# Fitting a minibinder to the strands of a DUF2190 protein

A tyrosine sits on a strand near the N-terminus of our target, a DUF2190 family protein from Luteolibacter, offering a broad ring for a binder to lean on. Around it lie a proline, histidines and polar loops.

Target sequence: METYQDTPYHPFKEAVLDALLNKEGYLVELGTAADTVQIATSANNAIGVVAEKQEGNSHVTIRLLGKGGTVKVVAGGVIAKGGNVIWGTGGKVVNSATGNTIGRKLTQGNSADGDVIEIVDAFRTLA

Starting minibinder, 82 residues: DSDPNYVDEFVIYMVDKNDNLVGWMTVELDGDEIKIIHSDGKPMPEEALNKAKKLVRKRRNGKIKVKGKYVVYVNRVRRRRQ

Co-folded model of the target and the binder:
């Protein structure tokens, strides 16, 4: 008998070829064309993060958000352990006390812009 | 890569001439054992799947051309062991 688990990964087409090259950990949203993704442009649109991109490949592997567990994301500034994070400019995550947050920072210490951090994958709405 | 708290998962997917995703699967590599986690869409041709499994065992990304009709991609990802 074969067993398996649900996967948090899904391949999507890039809206622009190689636009997500070297963007592992950046937030993405659905593009306007069918089955495409692009760097997220607002807090409410993010569906996942770039997990693995190969140069010249029409598709990119996305780690979908909302699947539980933890996910590696790129910080856009200072975030302390336990800090709630939201979408930030360019598809990085930033600390916020309000809004539709996508997780909380798990890793020790304060991040800086460009750091890869790990967050608990849990959506929350903060007033 | 050597972190015992992480496991290798591979996303293997097949794209047609028009860049449509026509089938895909994920597998977990645990030592030498390949476990299928998920599959959807058209099944991959056996020869292409065998080549993809070789890339998986080598822990490598790659692509496999299928008689000028499809391209199969292998993407290595890591996830925290749950």

All the structures and binding outcomes here come from computation, and none from measurement. Each candidate makes replacements in the working design, the best binder so far. Residues belong to the binder unless marked as the target's.

## Around the target's tyrosine and proline

Does Tyr6→Phe/Leu21→Glu/Gly62→Thr/Arg79→Ile retain, exceed or fall short of the starting design's binding? It is predicted to fall far short. The model finds no reliable docking arrangement, so the new contacts are unknown. Phenylalanine cannot keep Tyr6's hydrogen bond to target Glu118, and glutamate puts a charge where Leu21 rested on target Pro11. Either could matter.

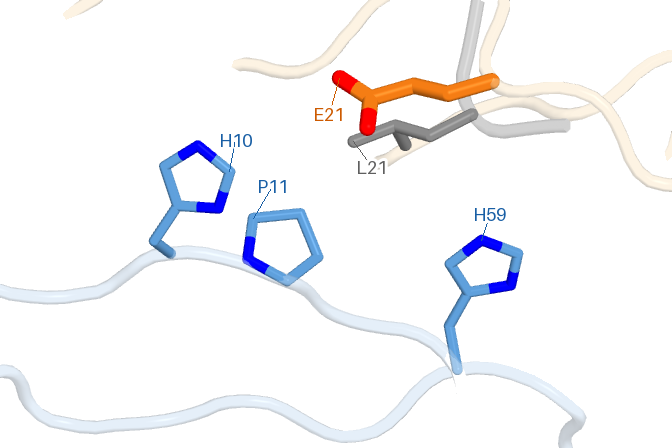
Leu21→Glu beside target His10, Pro11 and His59, with the old side chain gray, the new one orange and target residues blue. Only one of the repeated predictions is pictured each time, with dashes for its possible hydrogen bonds; some don't hold up in repeat predictions, and the text doesn't count them.

Does Val77→Tyr loosen the binder's hold? Yes, the predicted hold is much weaker. Valine on the fifth strand lies against the target's ring, Tyr9, and target Ala51. Tyrosine keeps only the former, while Thr26, Ile37 and Asn75 also lose packing. In these surroundings, the larger side chain seems to unsettle the fit.

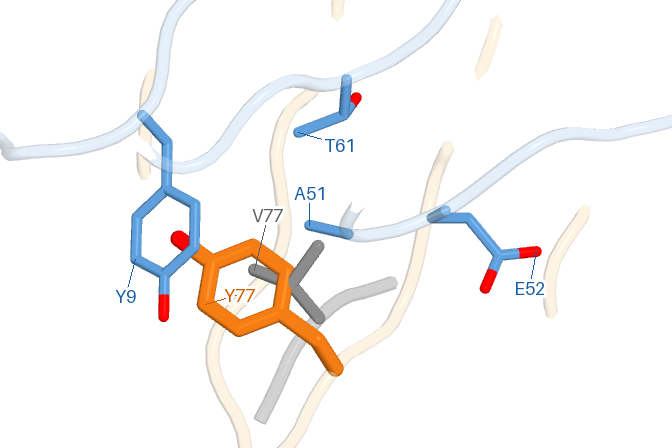
Val77→Tyr near target Tyr9, Ala51 and Thr61.

If Ile37→Leu were built, would it beat the working design? Probably not; the two are modelled as about even. Isoleucine on the third strand packs against target Gln5, whereas leucine only grazes target Tyr4 and Gln5. That packing appears to contribute little.

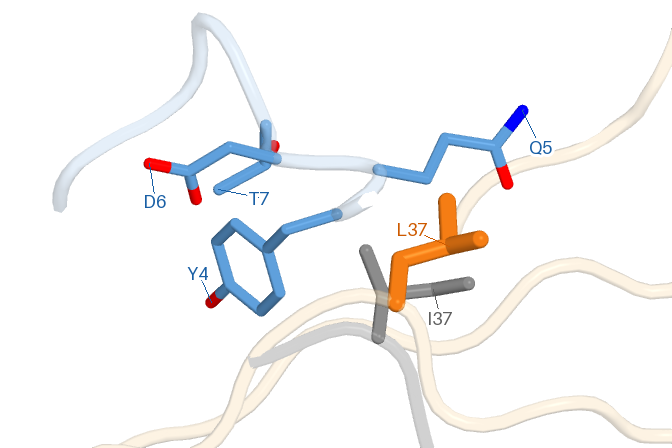
Ile37→Leu beside target Tyr4 through Thr7.

Suppose we introduce Leu21→Val/Tyr73→Phe/Arg78→Tyr. Is binding predicted to drop? Yes, steeply. Val21 still covers target Pro11 and adds target His59, and Phe73 stays against target Asn57. Tyr78, however, lacks the backbone hydrogen bond that Arg78 made to target Tyr9. A shifted backbone is a possible cause, though no replacement is isolated.

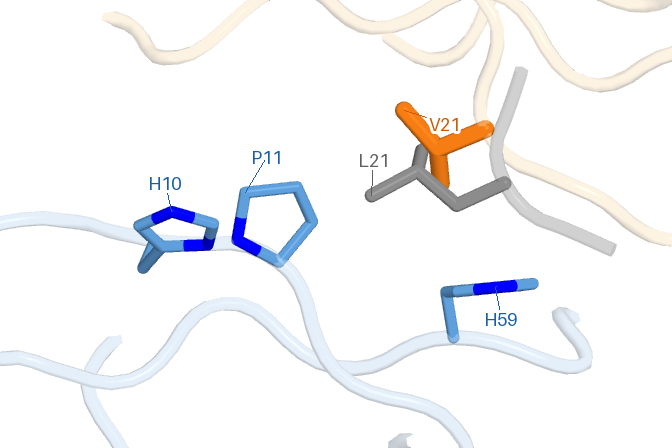
Leu21→Val near target Pro11 and His59.

How does Tyr6→Gln/Tyr13→Leu/Asp19→Glu/Glu28→Asp compare with the working design? It roughly retains the predicted binding. Gln6 lets go of target Lys72 and Glu118. Leu13, on the first strand, gives up tyrosine's hydrogen bonds but still covers target Pro11 and His59. Glu19 gains a salt bridge to target Lys13, perhaps offsetting the losses, and position 28 stays out of contact.

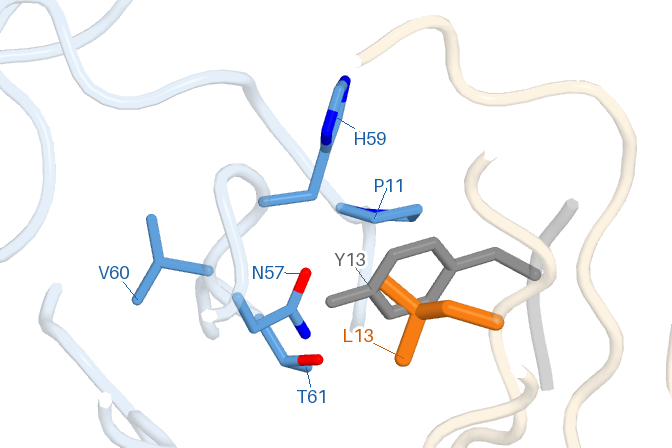
Tyr13→Leu among target Pro11, Asn57 and His59.

Is the grip reduced by Val11→Phe/Ile37→Val/Asn75→Arg/Arg76→Met? Yes, greatly, according to the model. Phe11 adds target His10 to valine's contacts, and Arg75 trades a hydrogen bond to target Thr61 for a salt bridge to target Glu52. Val37 and Met76 scarcely reach the target. Meanwhile, Tyr13 and Val15 lose interactions with target His59, suggesting that extra bulk disturbs the neighbors.

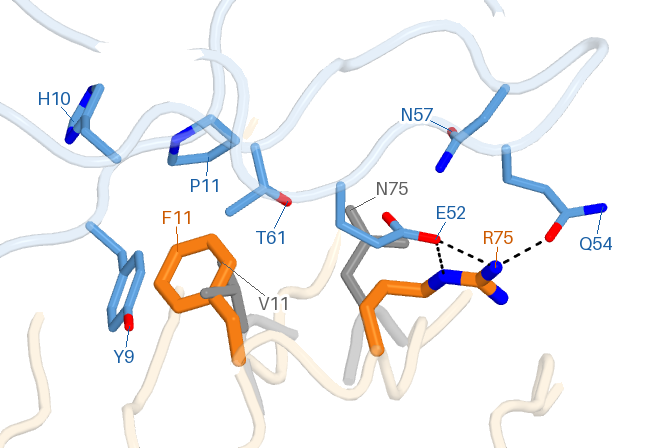
Asn75→Arg and Val11→Phe near target Tyr9, Pro11, Glu52 and Thr61.

## The target's N-terminal loop and neighboring strands

Would a binder carrying Glu9→Ile/Ile36→Met/Arg79→Tyr/Gln82→Ile come out ahead? Probably not; it is expected to trail badly. Tyr79 gains packing on target Pro8 and Tyr9, Ile82 reaches target Gly69, and Met36 brushes target Thr3. But Ile9 cannot reproduce glutamate's hydrogen bond to target Thr7, and Trp24 and Thr26 slip off that threonine. The peripheral gains apparently fail to cover these losses.

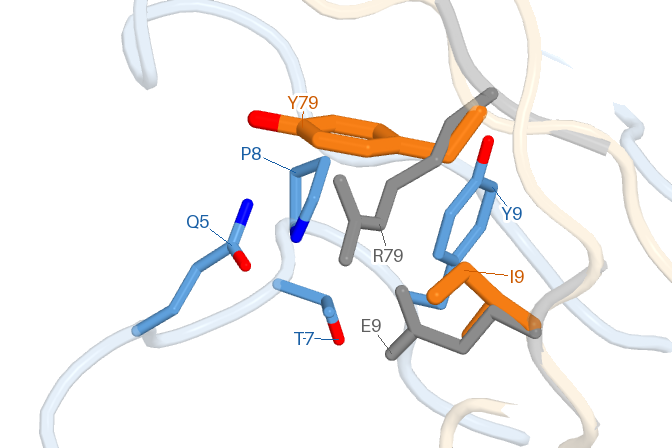
Arg79→Tyr and Glu9→Ile beside target Thr7, Pro8 and Tyr9.

With Tyr13→Phe/Thr26→Val/Ile37→Leu/His38→Glu, should we expect binding to drop? No, it is predicted to rise, and this becomes the working design. Phe13 sheds tyrosine's hydrogen bonds but packs on target Pro11, Asn57 and His59. Val26 adds target Tyr9 to its contact with target Thr7, and Leu37 pairs its backbone with that of target Gln5.

Where His38 merely leaned on target Thr7, Glu38 hydrogen-bonds to its side chain and backbone, despite the like charge of nearby target Asp6. A carboxylate suits those donors, but the credit belongs to the group.

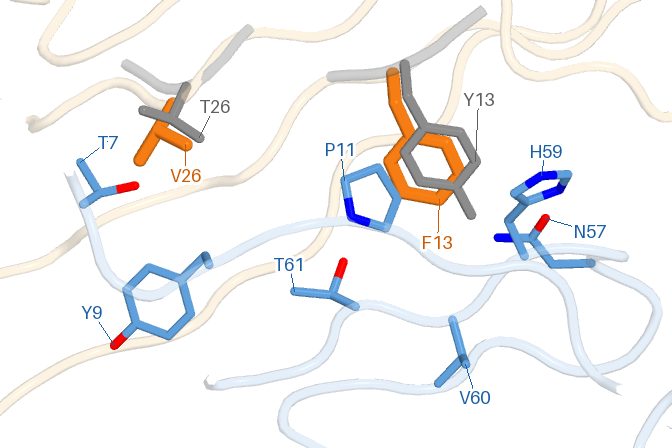
Tyr13→Phe and Thr26→Val near target Thr7, Tyr9, Pro11 and His59.

Does Val15→Ile/Asn75→Asp/Val77→Tyr match, exceed or trail the new working design? Its predicted binding exceeds it, so these replacements are carried forward. Ile15 keeps the contact with target His59, and Asp75 keeps the hydrogen bonds to target Gln54 and Thr61. Tyr77 now spreads across target Tyr9, Ala51 and Arg63 and hydrogen-bonds to the backbone of target Lys72. The same tyrosine fared badly in the starting design, so its value seems to depend on the surrounding sequence.

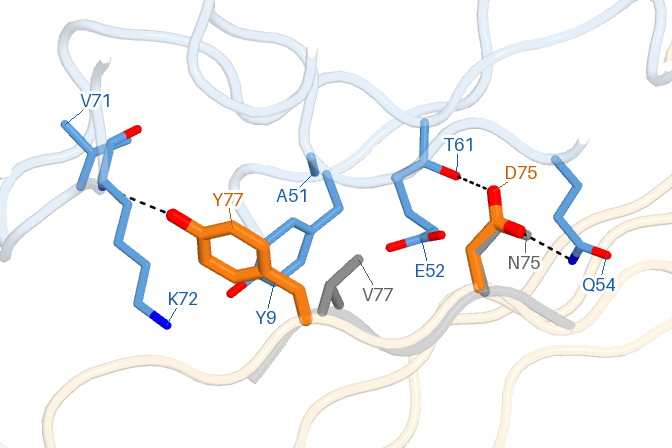
Val77→Tyr and Asn75→Asp near target Tyr9, Gln54, Thr61 and Lys72.

Does Phe13→Asp/Leu37→Arg/Glu38→Phe/Tyr77→Val weaken the hold? Yes, severely in the model, which cannot settle on a bound position. Asp13 brings charge to a spot where a ring covered target Pro11, and Arg37 replaces the leucine on target Thr7. The side chains of Phe38 and Val77 cannot make their predecessors' hydrogen bonds. The blame cannot be divided.

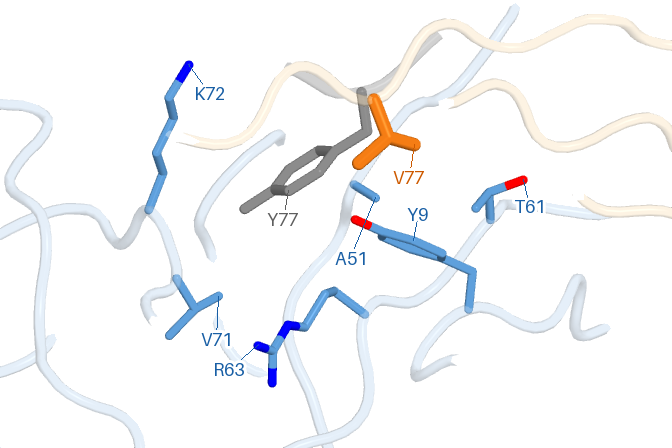
Tyr77→Val, overlaid on the working design's pose, near target Tyr9, Arg63 and Lys72.

Would Phe13→Thr/Glu38→His/Asn61→Ser/Tyr77→Val outdo the working design? Probably not; they are computed to be about level. Thr13 retains only target Pro11, His38 loses the bonds to target Thr7, and Val77 falls back to target Tyr9 and Ala51. Ser61 preserves a hydrogen bond to target Glu52. Fresh contacts from Tyr6, Trp24 and Arg78 may compensate, so reverting position 77 need not be ruinous.

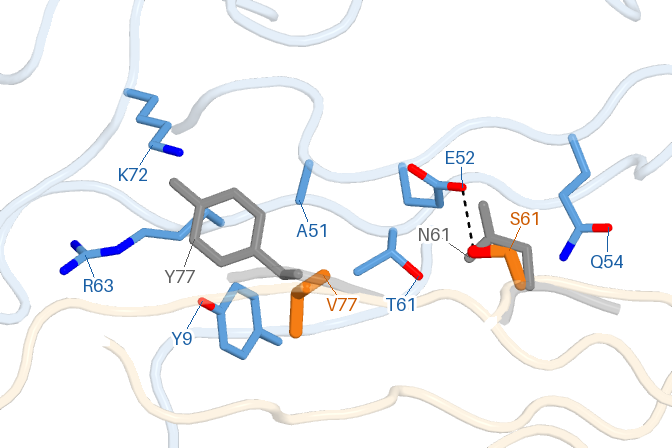
Tyr77→Val and Asn61→Ser near target Tyr9, Ala51 and Glu52.

## The target's glutamate and the flanking loops

Take Asn61→Ser alone. Is binding predicted to fall? No, it rises, and the working design adopts the serine. This loop residue stops packing on target Glu52 but keeps its hydrogen bond, while the backbone of Arg76 gains a bond to the same glutamate. The shorter side chain plausibly lets the fifth strand settle closer, even though Asp75 now sits near that negative charge.

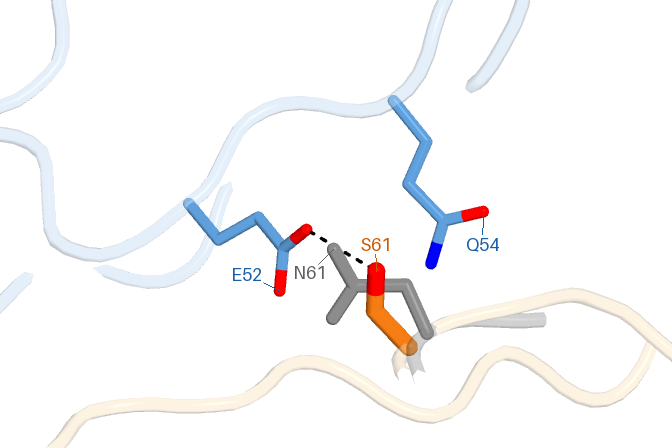
Asn61→Ser beside target Glu52 and Gln54.

Where does Asp19→Gly/Leu21→Pro/Arg76→Gly/Arg78→Asn stand against the working design? Far below it in predicted binding, with no dependable complex to inspect. The original loop residues covered target Ser58, Pro11 and His59, and the arginines' backbones bonded to target Glu52 and Lys72. Glycine adds flexibility and proline restricts backbone shape, so the loop or the fifth strand may be distorted.

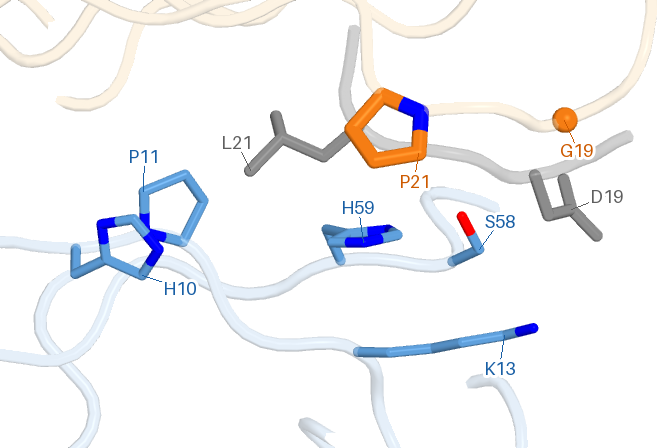
Leu21→Pro and Asp19→Gly, overlaid on the working design's pose, near target Pro11, Ser58 and His59.

Does Glu38→Asp cost the binder any grip? No, the modelled hold is about the same, and glutamate stays. The shorter acid still hydrogen-bonds to target Thr7, while its bond to the backbone moves from that residue to target Asp6. The loop appears to accept either length.

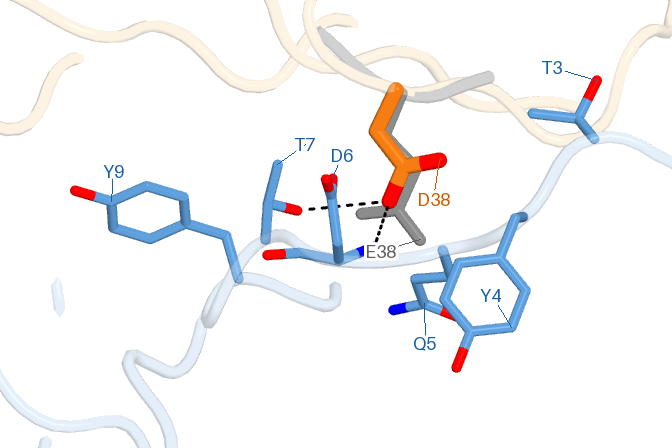
Glu38→Asp beside target Gln5, Asp6 and Thr7.

## The fifth strand and its partners

If Tyr77→Arg were made, would it bind better than the working design? Probably not; the prediction is far worse. Arginine keeps target Tyr9 and Ala51, bonding to the alanine's backbone, but abandons target Arg63 and Lys72. A positive side chain is probably unwelcome near those basic residues. Glu9 also loses its hold on target Tyr9.

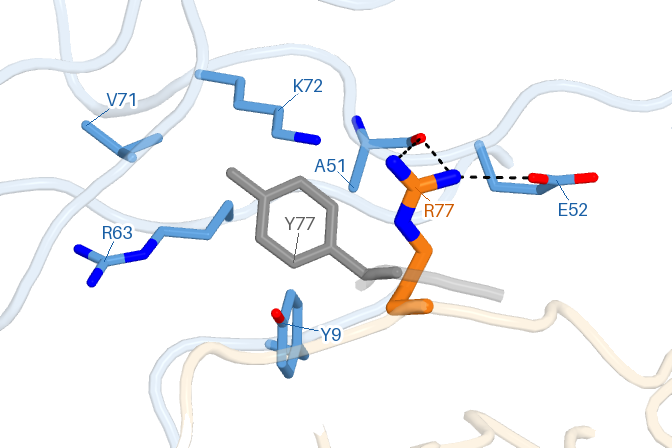
Tyr77→Arg among target Tyr9, Ala51, Arg63 and Lys72.

Assume Phe13→His/Gly62→Ser/Tyr77→Leu. Is binding expected to decline? Yes, it is predicted to drop. His13 hydrogen-bonds to target Asn57 but leaves target His59, and Ser62 preserves the backbone bond to target Gln54. Leu77 touches only target Tyr9, while Tyr6 releases target Glu118. Thinner coverage on both sides of the site may account for the result.

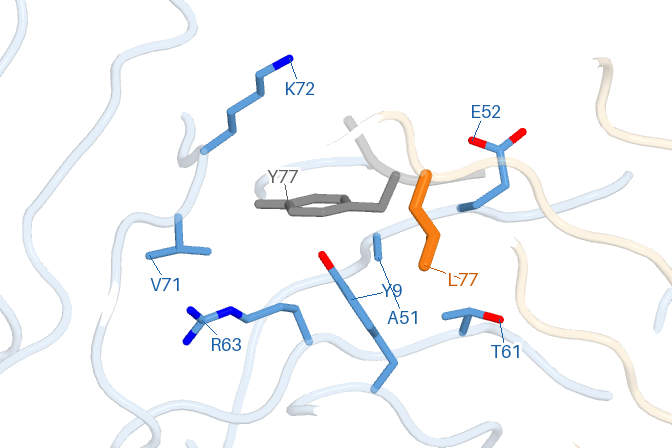
Tyr77→Leu near target Tyr9, Ala51, Arg63 and Lys72.

Does Glu9→Ala/Leu21→Glu/Leu37→Ile keep pace with the working design? Its predicted binding falls far short, and the model cannot place it with confidence. Alanine cannot make Glu9's hydrogen bond to target Tyr9, and Glu21 again puts charge at a position that packed on target Pro11. Both are likelier causes than the conservative swap at 37, which mattered little earlier.

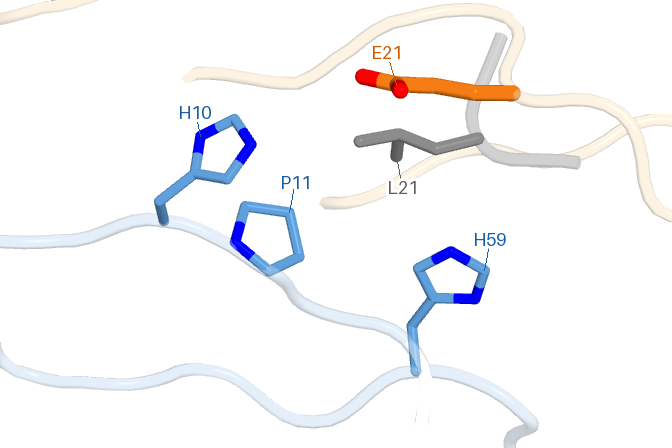
Leu21→Glu, overlaid on the working design's pose, near target Pro11 and His59.

Does Arg76→His reduce the hold? No, the predicted hold is essentially unchanged, and arginine stays. Both residues bond to target Glu52 through the backbone, which probably explains why the side chain matters little here.

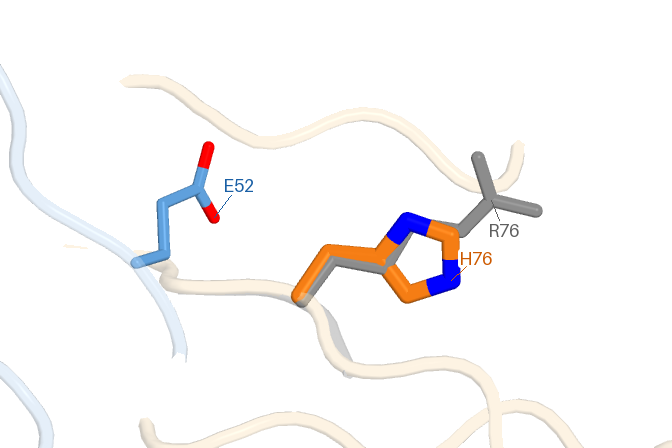
Arg76→His beside target Glu52.

## The whole interface

The best design overall carries Tyr13→Phe/Val15→Ile/Thr26→Val/Ile37→Leu/His38→Glu/Asn61→Ser/Asn75→Asp/Val77→Tyr. It is predicted to bind far better than the start, and its interface is modelled with confidence.

Final sequence: DSDPNYVDEFVIFMIDKNDNLVGWMVVELDGDEIKILESDGKPMPEEALNKAKKLVRKRRSGKIKVKGKYVVYVDRYRRRRQ

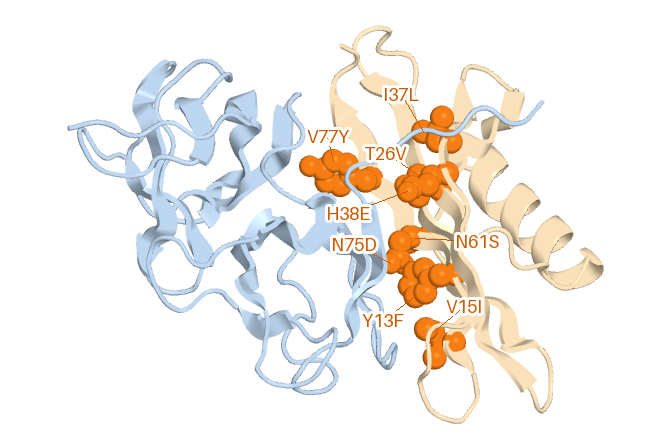
The final complex, with the target pale blue, the binder pale orange and side chains that differ from the start as orange spheres.

The predictions favor nonpolar cover over target Tyr9, Pro11 and His59, supplied by Val11, Phe13, Ile15, Leu21 and Val26. Tyr77 extends that cover to target Arg63 and Lys72, provided the surrounding sequence accommodates it.

Around this patch they favor well-placed polar groups: Glu9 for target Tyr9, either acid at 38 for target Thr7, a small serine at 61 for target Glu52, and Asp75 for target Gln54 and Thr61. The backbone at 62, 74, 76 and 78 supplies further hydrogen bonds, and Arg80 pairs with target Glu118.

The clearest thing to avoid is arginine at 77. Acids at 13 or 21, nonpolar residues at 9, added bulk at 11 and 75, and glycine or proline at 19, 21 and 76 also warrant caution, though each appears only alongside other replacements.